# Editing a minibinder against Symbiobacterium carbon monoxide dehydrogenase

The target was carbon monoxide dehydrogenase from Symbiobacterium.

Target sequence: MRVAGQFRFDAPPEIMYRLFSNKDALLNATIGLQSLEEVEPDRWNATLKVGIGGFALVYHGILEVTDRVPNESFHLHIAAETHNGSAEAEADLRFLPDGDGTLVTYEADIEFLGAQKLLPSLAKGLVDYFMHGMREYLEKARARALL

Starting binder sequence: GTEIKESTNNVDDYIEALKNLEKGSSVIFRLRVPEDEEDPENKAVQRGTLIQYAIKRNPDKKLKAEPSKSKEDGYNVYDIKITRLG

Predicted structure:
């Protein structure tokens, strides 16, 4: 499934570029992310629990960052597995100047190798949650004022 | 009170239902999956993830989730009861 969109942030591109690969920001912004353990630079083991209670699946996977262009872009690769299937995603992130802020764009291809098709509303919801989580994390950092 | 709502694939329906939930009240989101479905648990997980997202979109509310599974004639029934505690 191809998903694409954009989200505006009230911080410069260099800040947003660093934020989107920051471990604590990722843990805050990614629904279900339980752990993110760096095994090499730009490569993490990840554990996700998605769903609610007894209707939850635990995914184990790898998250990698590649093709970094400092303050401008990077590529994400995510491969995760559970008992009932697997998921793979490729995503391009770009951090474009927009006045005193940043327009973050994403283009992703998401594939499921299980019996169930990913719901478009779930894919959109996961991305929207992530972007709102990043905005929340940024605002919290500002409020603790390093003013 | 407790209202039972049919589950949908639209996350906005869950966000709105939880936005309108009164303190001390509950809602049950019910999903019926035919018993002959190849992977009914995956449908329940995806629906549960939409509800998990909707809970996070209502951060001002303290919400408790209680999932349950039952059977009706020819269906697996997956309920998620959400109670507003605060």

All structures and binding outcomes here were predicted from modeled complexes, not measured.

## Candidate 1: R57M

Carrying R57M, the binder was predicted to bind about as well as the template, the best design so far and at this point the starting one. Binder Arg57, in helix 2, had no consistent contact with the target, and methionine only grazed target Tyr129. Little was apparently at stake in this exchange, and the edit was not kept.

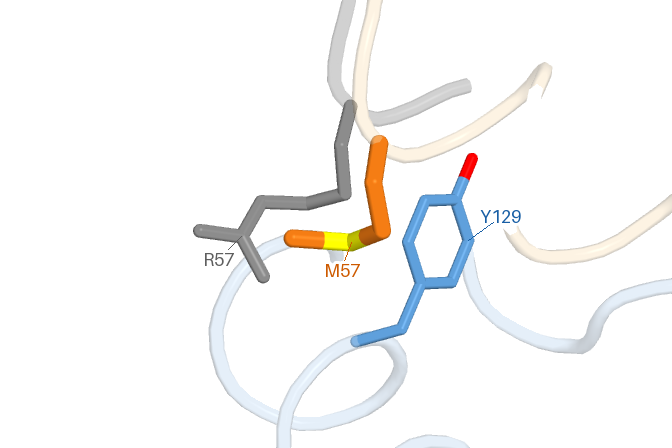
R57M near target Tyr129, with the old side chain in gray, the new one in orange and target residues in blue. Only one of the repeated predictions is pictured each time, with dashes for its possible hydrogen bonds; the text goes by what most predictions agree on, which may be fewer bonds.

## Candidate 2: V11K+R57M+P67I

With V11K+R57M+P67I, the modeled interaction was essentially undisturbed. In binder helix 1, Val11 had just brushed target Ser121, whereas lysine lay against target Gly125 and formed a salt bridge with Asp128. Binder Met57 grazed target His132. In binder strand 3, Ile67 retained proline's contacts with target Gly53 and Phe55 and added Ile52. These extra contacts brought no clear benefit, and the template stayed unchanged.

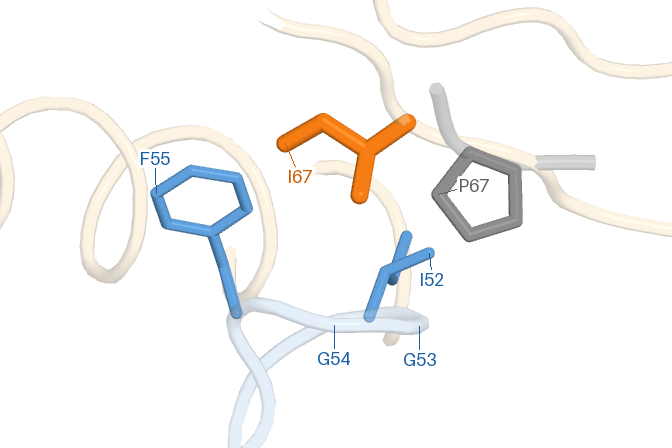
P67I beside target Ile52, Gly53, Gly54 and Phe55.

## Candidate 3: P67I

With P67I alone, affinity was expected to hold steady. The isoleucine again reached target Ile52, but binder Gln52 lost contact with that residue, and binder Ile80 lost both it and target Phe55. The edit seemed to redistribute packing more than add to it, and was set aside.

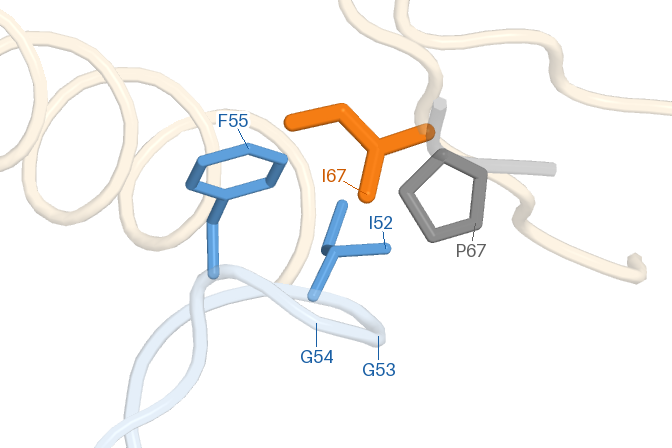
P67I with target residues Ile52 through Phe55.

## Candidate 4: N9D+L50F+Y53I

The N9D+L50F+Y53I variant, built from the template, was predicted to be a far stronger binder. In a binder loop, Asp9 preserved asparagine's contact with target Leu119 and its backbone hydrogen bond to Ser121. In helix 2, Leu50 had touched only target Leu122, while the larger phenylalanine also covered Leu119 and Ser121.

Binder Ile53 retained tyrosine's contacts with target Ile31, Gly125 and Tyr129, but exchanged Asp128 for Leu126. A broad ring at position 50 and a compact branched chain at 53 plausibly fitted this largely nonpolar surface better, although no edit was tested alone. This candidate became the template.

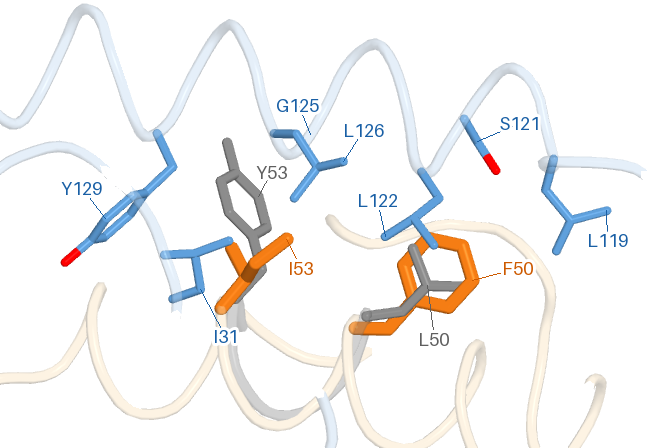
Y53I and L50F among target Ile31, Leu119, Ser121, Leu122, Gly125, Leu126 and Tyr129.

## Candidate 5: D9F+I53Y

Following D9F+I53Y, the complex showed greatly impaired predicted binding. Binder Phe9 made the same contacts as aspartate, but Tyr53 lacked isoleucine's contacts with target Ile31 and Leu126. Nearby, binder Phe50 lost target Leu119, Lys56 lost target Ile31, and Arg57 lost target Tyr129. Tyrosine's bulk may have kept helix 2 from seating closely, though Phe9 could also have contributed. Neither edit was kept.

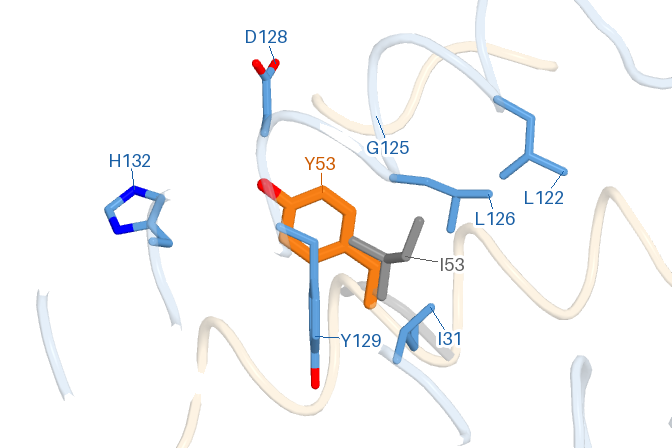
I53Y with target Ile31, Leu122, Gly125, Leu126, Asp128, Tyr129 and His132.

## Candidate 6: Q52Y+I80E

The binder bearing Q52Y+I80E fell far short of the template in predicted binding, and could not be placed reliably on the target. In the template, binder Gln52 touched target Ile31 and Ile52 and hydrogen-bonded to the backbone of Lys49 and Gly51. Binder Ile80, in strand 4, rested against target Ile52 and Phe55.

Tyrosine cannot reproduce an amide's hydrogen-bonding geometry, and glutamate is costly to bury against nonpolar groups. Either change might have caused the loss, and both were discarded.

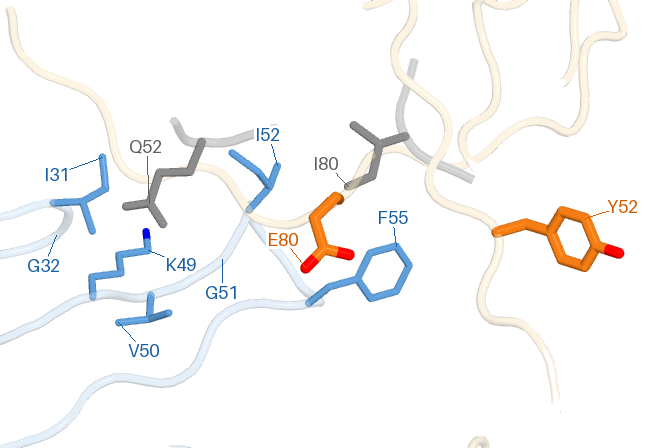
Q52Y and I80E laid onto the template's pose, near target Ile31, Lys49, Gly51, Ile52 and Phe55.

## Candidate 7: V11K+R47Y

Carrying V11K+R47Y, the binder was predicted to be stronger than the template. Binder Val11 had only skimmed the target, whereas Lys11 lay along target Gly125 and Asp128, formed a salt bridge with the latter, and made a backbone hydrogen bond to Ser121. In helix 2, Arg47 had grazed target Phe55, while Tyr47 settled against Leu119.

Charge pairing and aromatic packing could both have helped. The same salt bridge had accompanied no gain in candidate 2, however, so it could not simply be given the credit. Both edits entered the template.

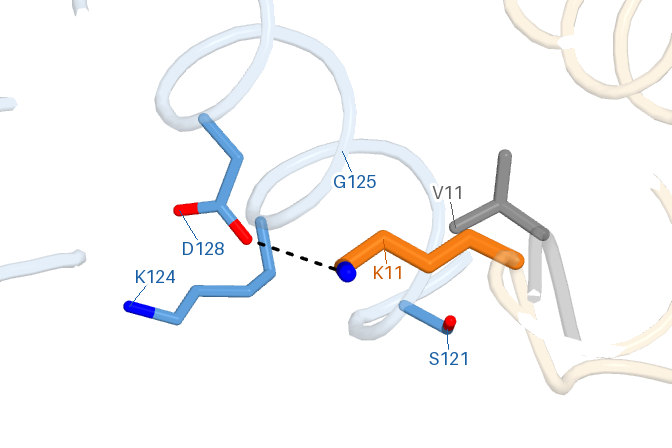
V11K beside target Ser121, Lys124, Gly125 and Asp128.

## Candidate 8: P67I

With P67I on the updated template, the modeled interaction was again undisturbed. Isoleucine touched target Gly53 and Phe55, just as proline had. Binder Ala65 gained contact with target Ile52, while binder Ile51 and Gln52 lost it. Either nonpolar residue appeared adequate at position 67, and proline stayed.

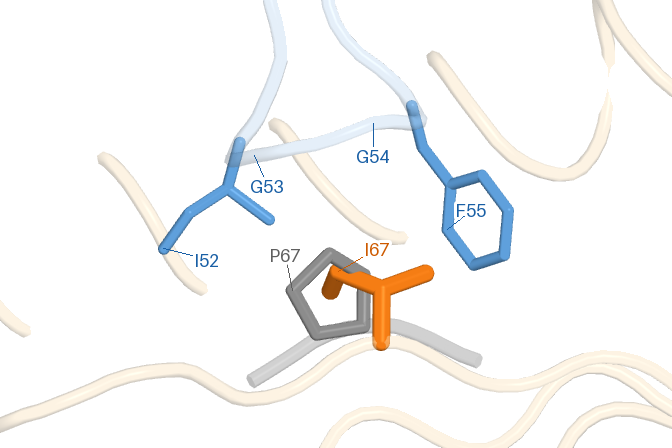
P67I next to target Ile52, Gly53, Gly54 and Phe55.

## Candidate 9: Y78L

With Y78L, affinity was expected to rise. Tyrosine and leucine at this position in binder strand 4 both lay against target Phe55, so the direct contact did not explain the gain. Elsewhere, binder Asp39 gained a hydrogen bond to target Asn84, Glu41 reached target Leu57, and Asp9 regained target Leu119, while a few other contacts lapsed. The smaller side chain may have let the binder settle differently. Y78L was carried into the template.

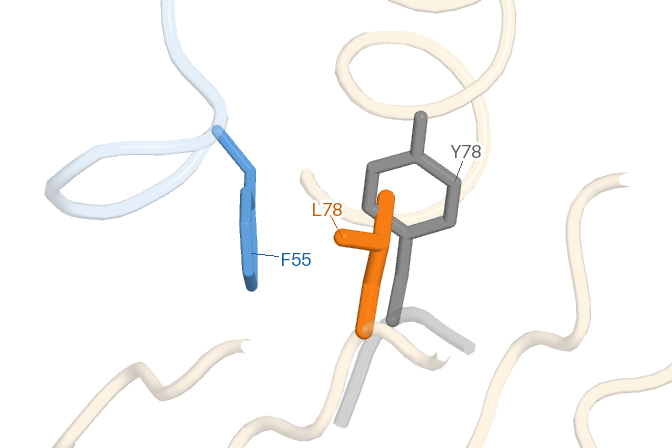
Y78L beside target Phe55.

## Candidate 10: D39L+P67I

The D39L+P67I variant was modeled as a weaker binder than the template. Asp39, in a binder loop, had hydrogen-bonded to target Asn84 and the backbone of Ala115, while resting against Ala115 and Gln116. Leucine, whose side chain cannot form hydrogen bonds, held no lasting contact. Binder Ile67 added target Ile52, as seen before. Since P67I alone had been neutral on earlier templates, D39L was the likelier cause. The pair was dropped.

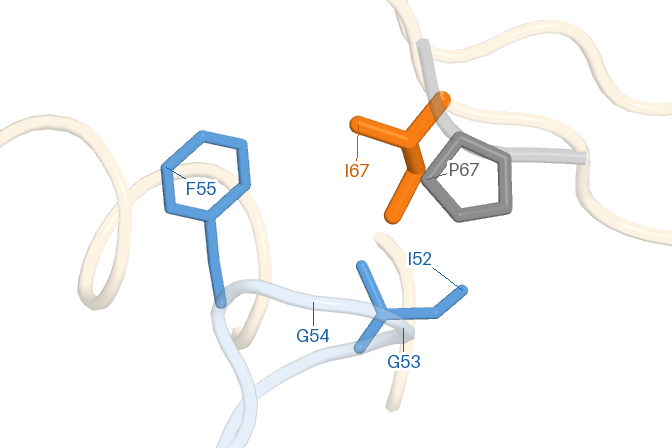
P67I shown with target Ile52, Gly53, Gly54 and Phe55.

## Candidate 11: E41S

Following E41S, the complex showed impaired predicted binding. Glu41, in binder helix 2, had lain against target Leu57 and hydrogen-bonded to His83. Serine made no persistent contact, and the hydrogen bond from binder Asp39 to target Asn84 also disappeared. Serine is polar too, but was probably too short to span the gap. Glutamate was retained.

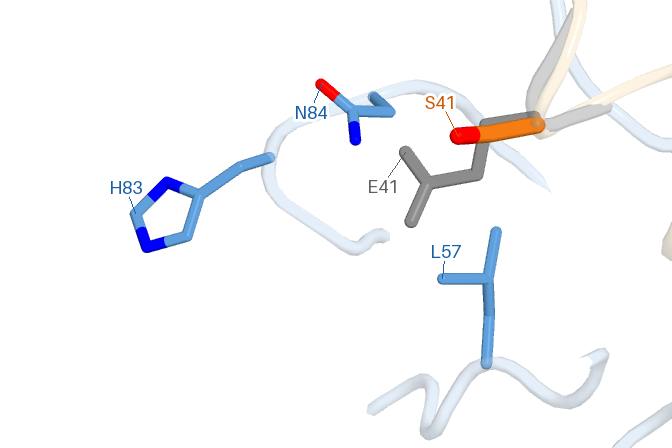
E41S near target Leu57, His83 and Asn84.

## Candidate 12: N10Q+E38L+K43S

The binder bearing N10Q+E38L+K43S was predicted to underperform the template by a wide margin. In the binder's loops, Gln10 brushed target Ser121 as asparagine had, and Leu38 grazed target Ala115 where glutamate had no regular partner. In helix 2, Lys43 had rested against target Gln116, which serine scarcely reached. That was the clearest loss, but these small contact changes did not account for so large a drop. None of the edits was kept.

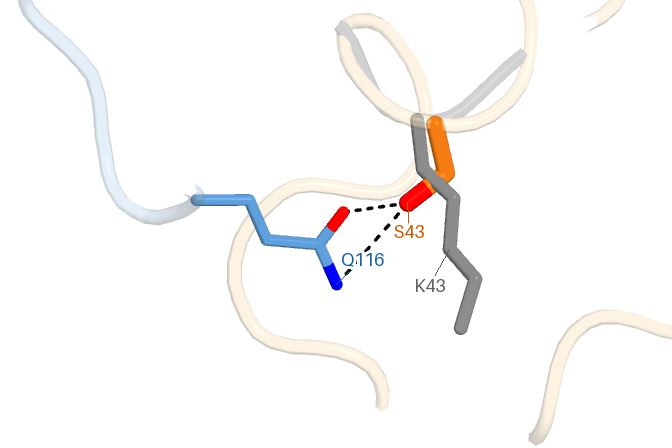
K43S beside target Gln116.

## Candidate 13: K11V+K43L+R57E

Carrying K11V+K43L+R57E, the binder was predicted to be much weaker than the template. Binder Val11 kept the backbone hydrogen bond to target Ser121 but gave up lysine's contacts with Lys124 and Gly125 and its salt bridge with Asp128. Binder Leu43 lost target Gln116. Binder Glu57 hydrogen-bonded to target His132, replacing arginine's packing against Tyr129 and His132.

All three edits removed a positive charge, and one added a negative charge, which may have been unfavorable near target Asp128. Their effects could not be separated, and the template stood.

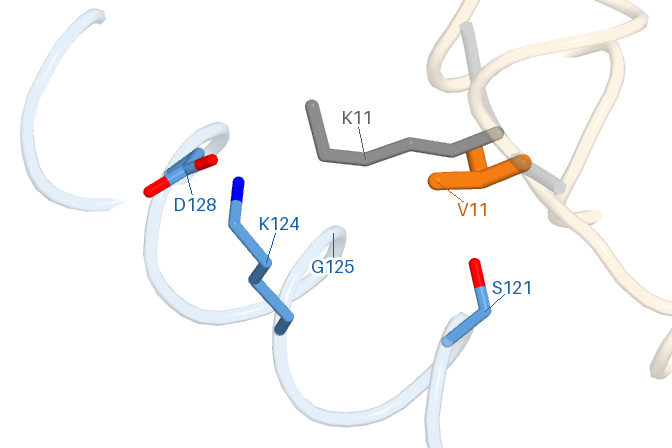
K11V with target Ser121, Lys124, Gly125 and Asp128.

## Candidate 14: D9N+K43L

Due to D9N+K43L, the modeled interaction was undermined. Binder Asn9 made a backbone hydrogen bond to target Ser121 but lost aspartate's contact with Leu119. This time binder Leu43 maintained contact with target Gln116. Each edit removed a charge, which may have mattered, but the contacts offered no clear explanation. Both were rejected.

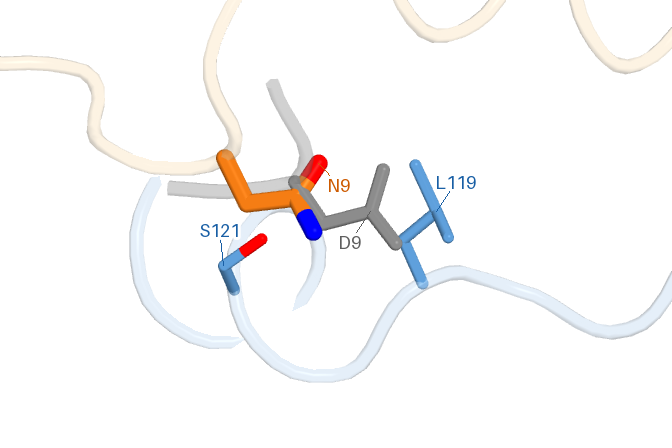
D9N near target Leu119 and Ser121.

## Candidate 15: D9H+S68F

With D9H+S68F, affinity was expected to fall. Binder His9 touched target Leu119 just as aspartate had. In binder strand 3, Ser68 had lightly brushed target Phe55, and phenylalanine found no stable partner. The added ring thus supplied no packing, but the contacts left the decline largely unexplained. The template was unchanged.

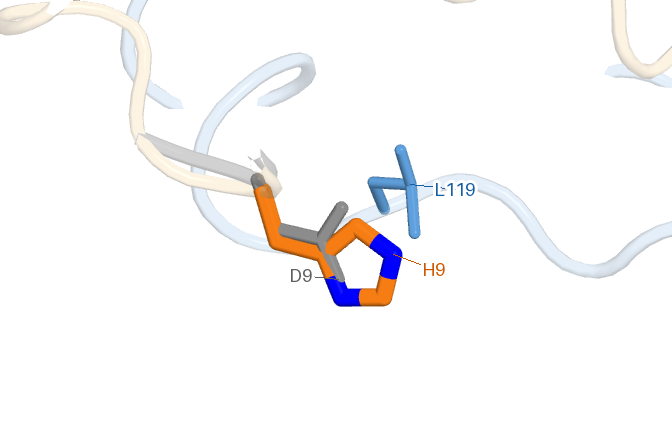
D9H beside target Leu119.

## Candidate 16: D39N+Q46M+F50M

The D39N+Q46M+F50M variant was computed to be a weaker binder than the template. Binder Asn39 only skimmed the target residues that aspartate had engaged, without its hydrogen bonds. In helix 2, Met46 touched target Gln116, Leu119 and Leu122 but lacked glutamine's hydrogen bonds to the backbone of Lys117 and Leu119. Binder Met50 retained only target Leu122, losing Leu119 and Ser121. Lost hydrogen bonds and reduced coverage could each have contributed, and the edits were not adopted.

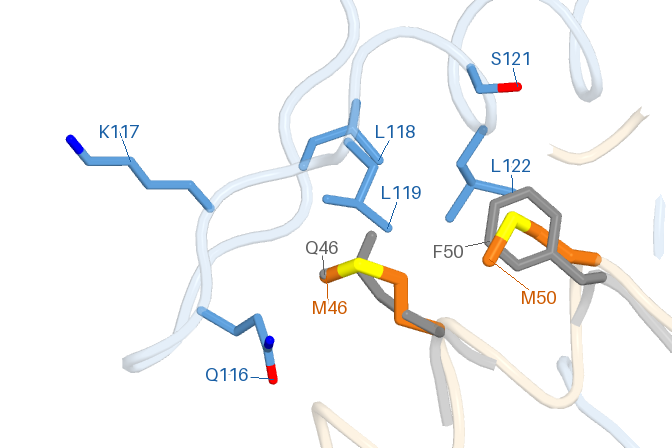
Q46M and F50M with target Gln116, Lys117, Leu118, Leu119, Ser121 and Leu122.

## What the predictions favored

The best design was the template established by candidate 9, carrying N9D+V11K+R47Y+L50F+Y53I+Y78L. It had a confidently modeled interface and was predicted to bind far better than the starting design.

Final binder sequence: GTEIKESTDNKDDYIEALKNLEKGSSVIFRLRVPEDEEDPENKAVQYGTFIQIAIKRNPDKKLKAEPSKSKEDGYNVLDIKITRLG

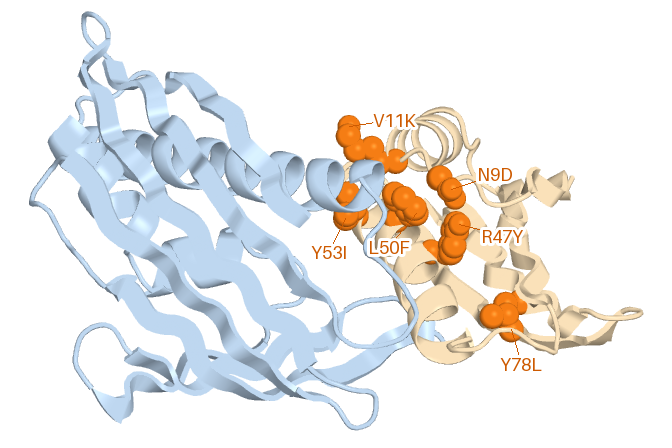
The whole final complex, with the target in pale blue, the binder in pale orange and side chains that differ from the start as orange spheres.

Binder helix 2 carried most of the interface. The predictions favored aromatic residues at binder positions 47 and 50, over target Leu119 and, for Phe50, Leu122, with a compact isoleucine at 53 against target Ile31 and Leu126. Around target Ile52 and Phe55 they favored nonpolar side chains: leucine over tyrosine at binder position 78, isoleucine at 80, and either proline or isoleucine at 67.

Around this packing, the models favored polar groups with suitable reach. Binder Gln46 and Gln52 bonded to the target backbone, Asp39 to target Asn84 and Ala115, and Glu41 to target His83, while Lys11 paired with target Asp128. Binder Asp9 and Lys43 were also worth keeping, since every candidate replacing them fared worse, though always alongside other edits.

Of the changes with predicted effects, only Y78L and E41S were tested alone, so the remaining preferences were inferred from combinations. Within that limit, the predictions argued against shortening binder Glu41, replacing hydrogen-bonding side chains with nonpolar ones, putting bulky tyrosine at 52 or 53, and placing a charge at 80 against the target's nonpolar patch.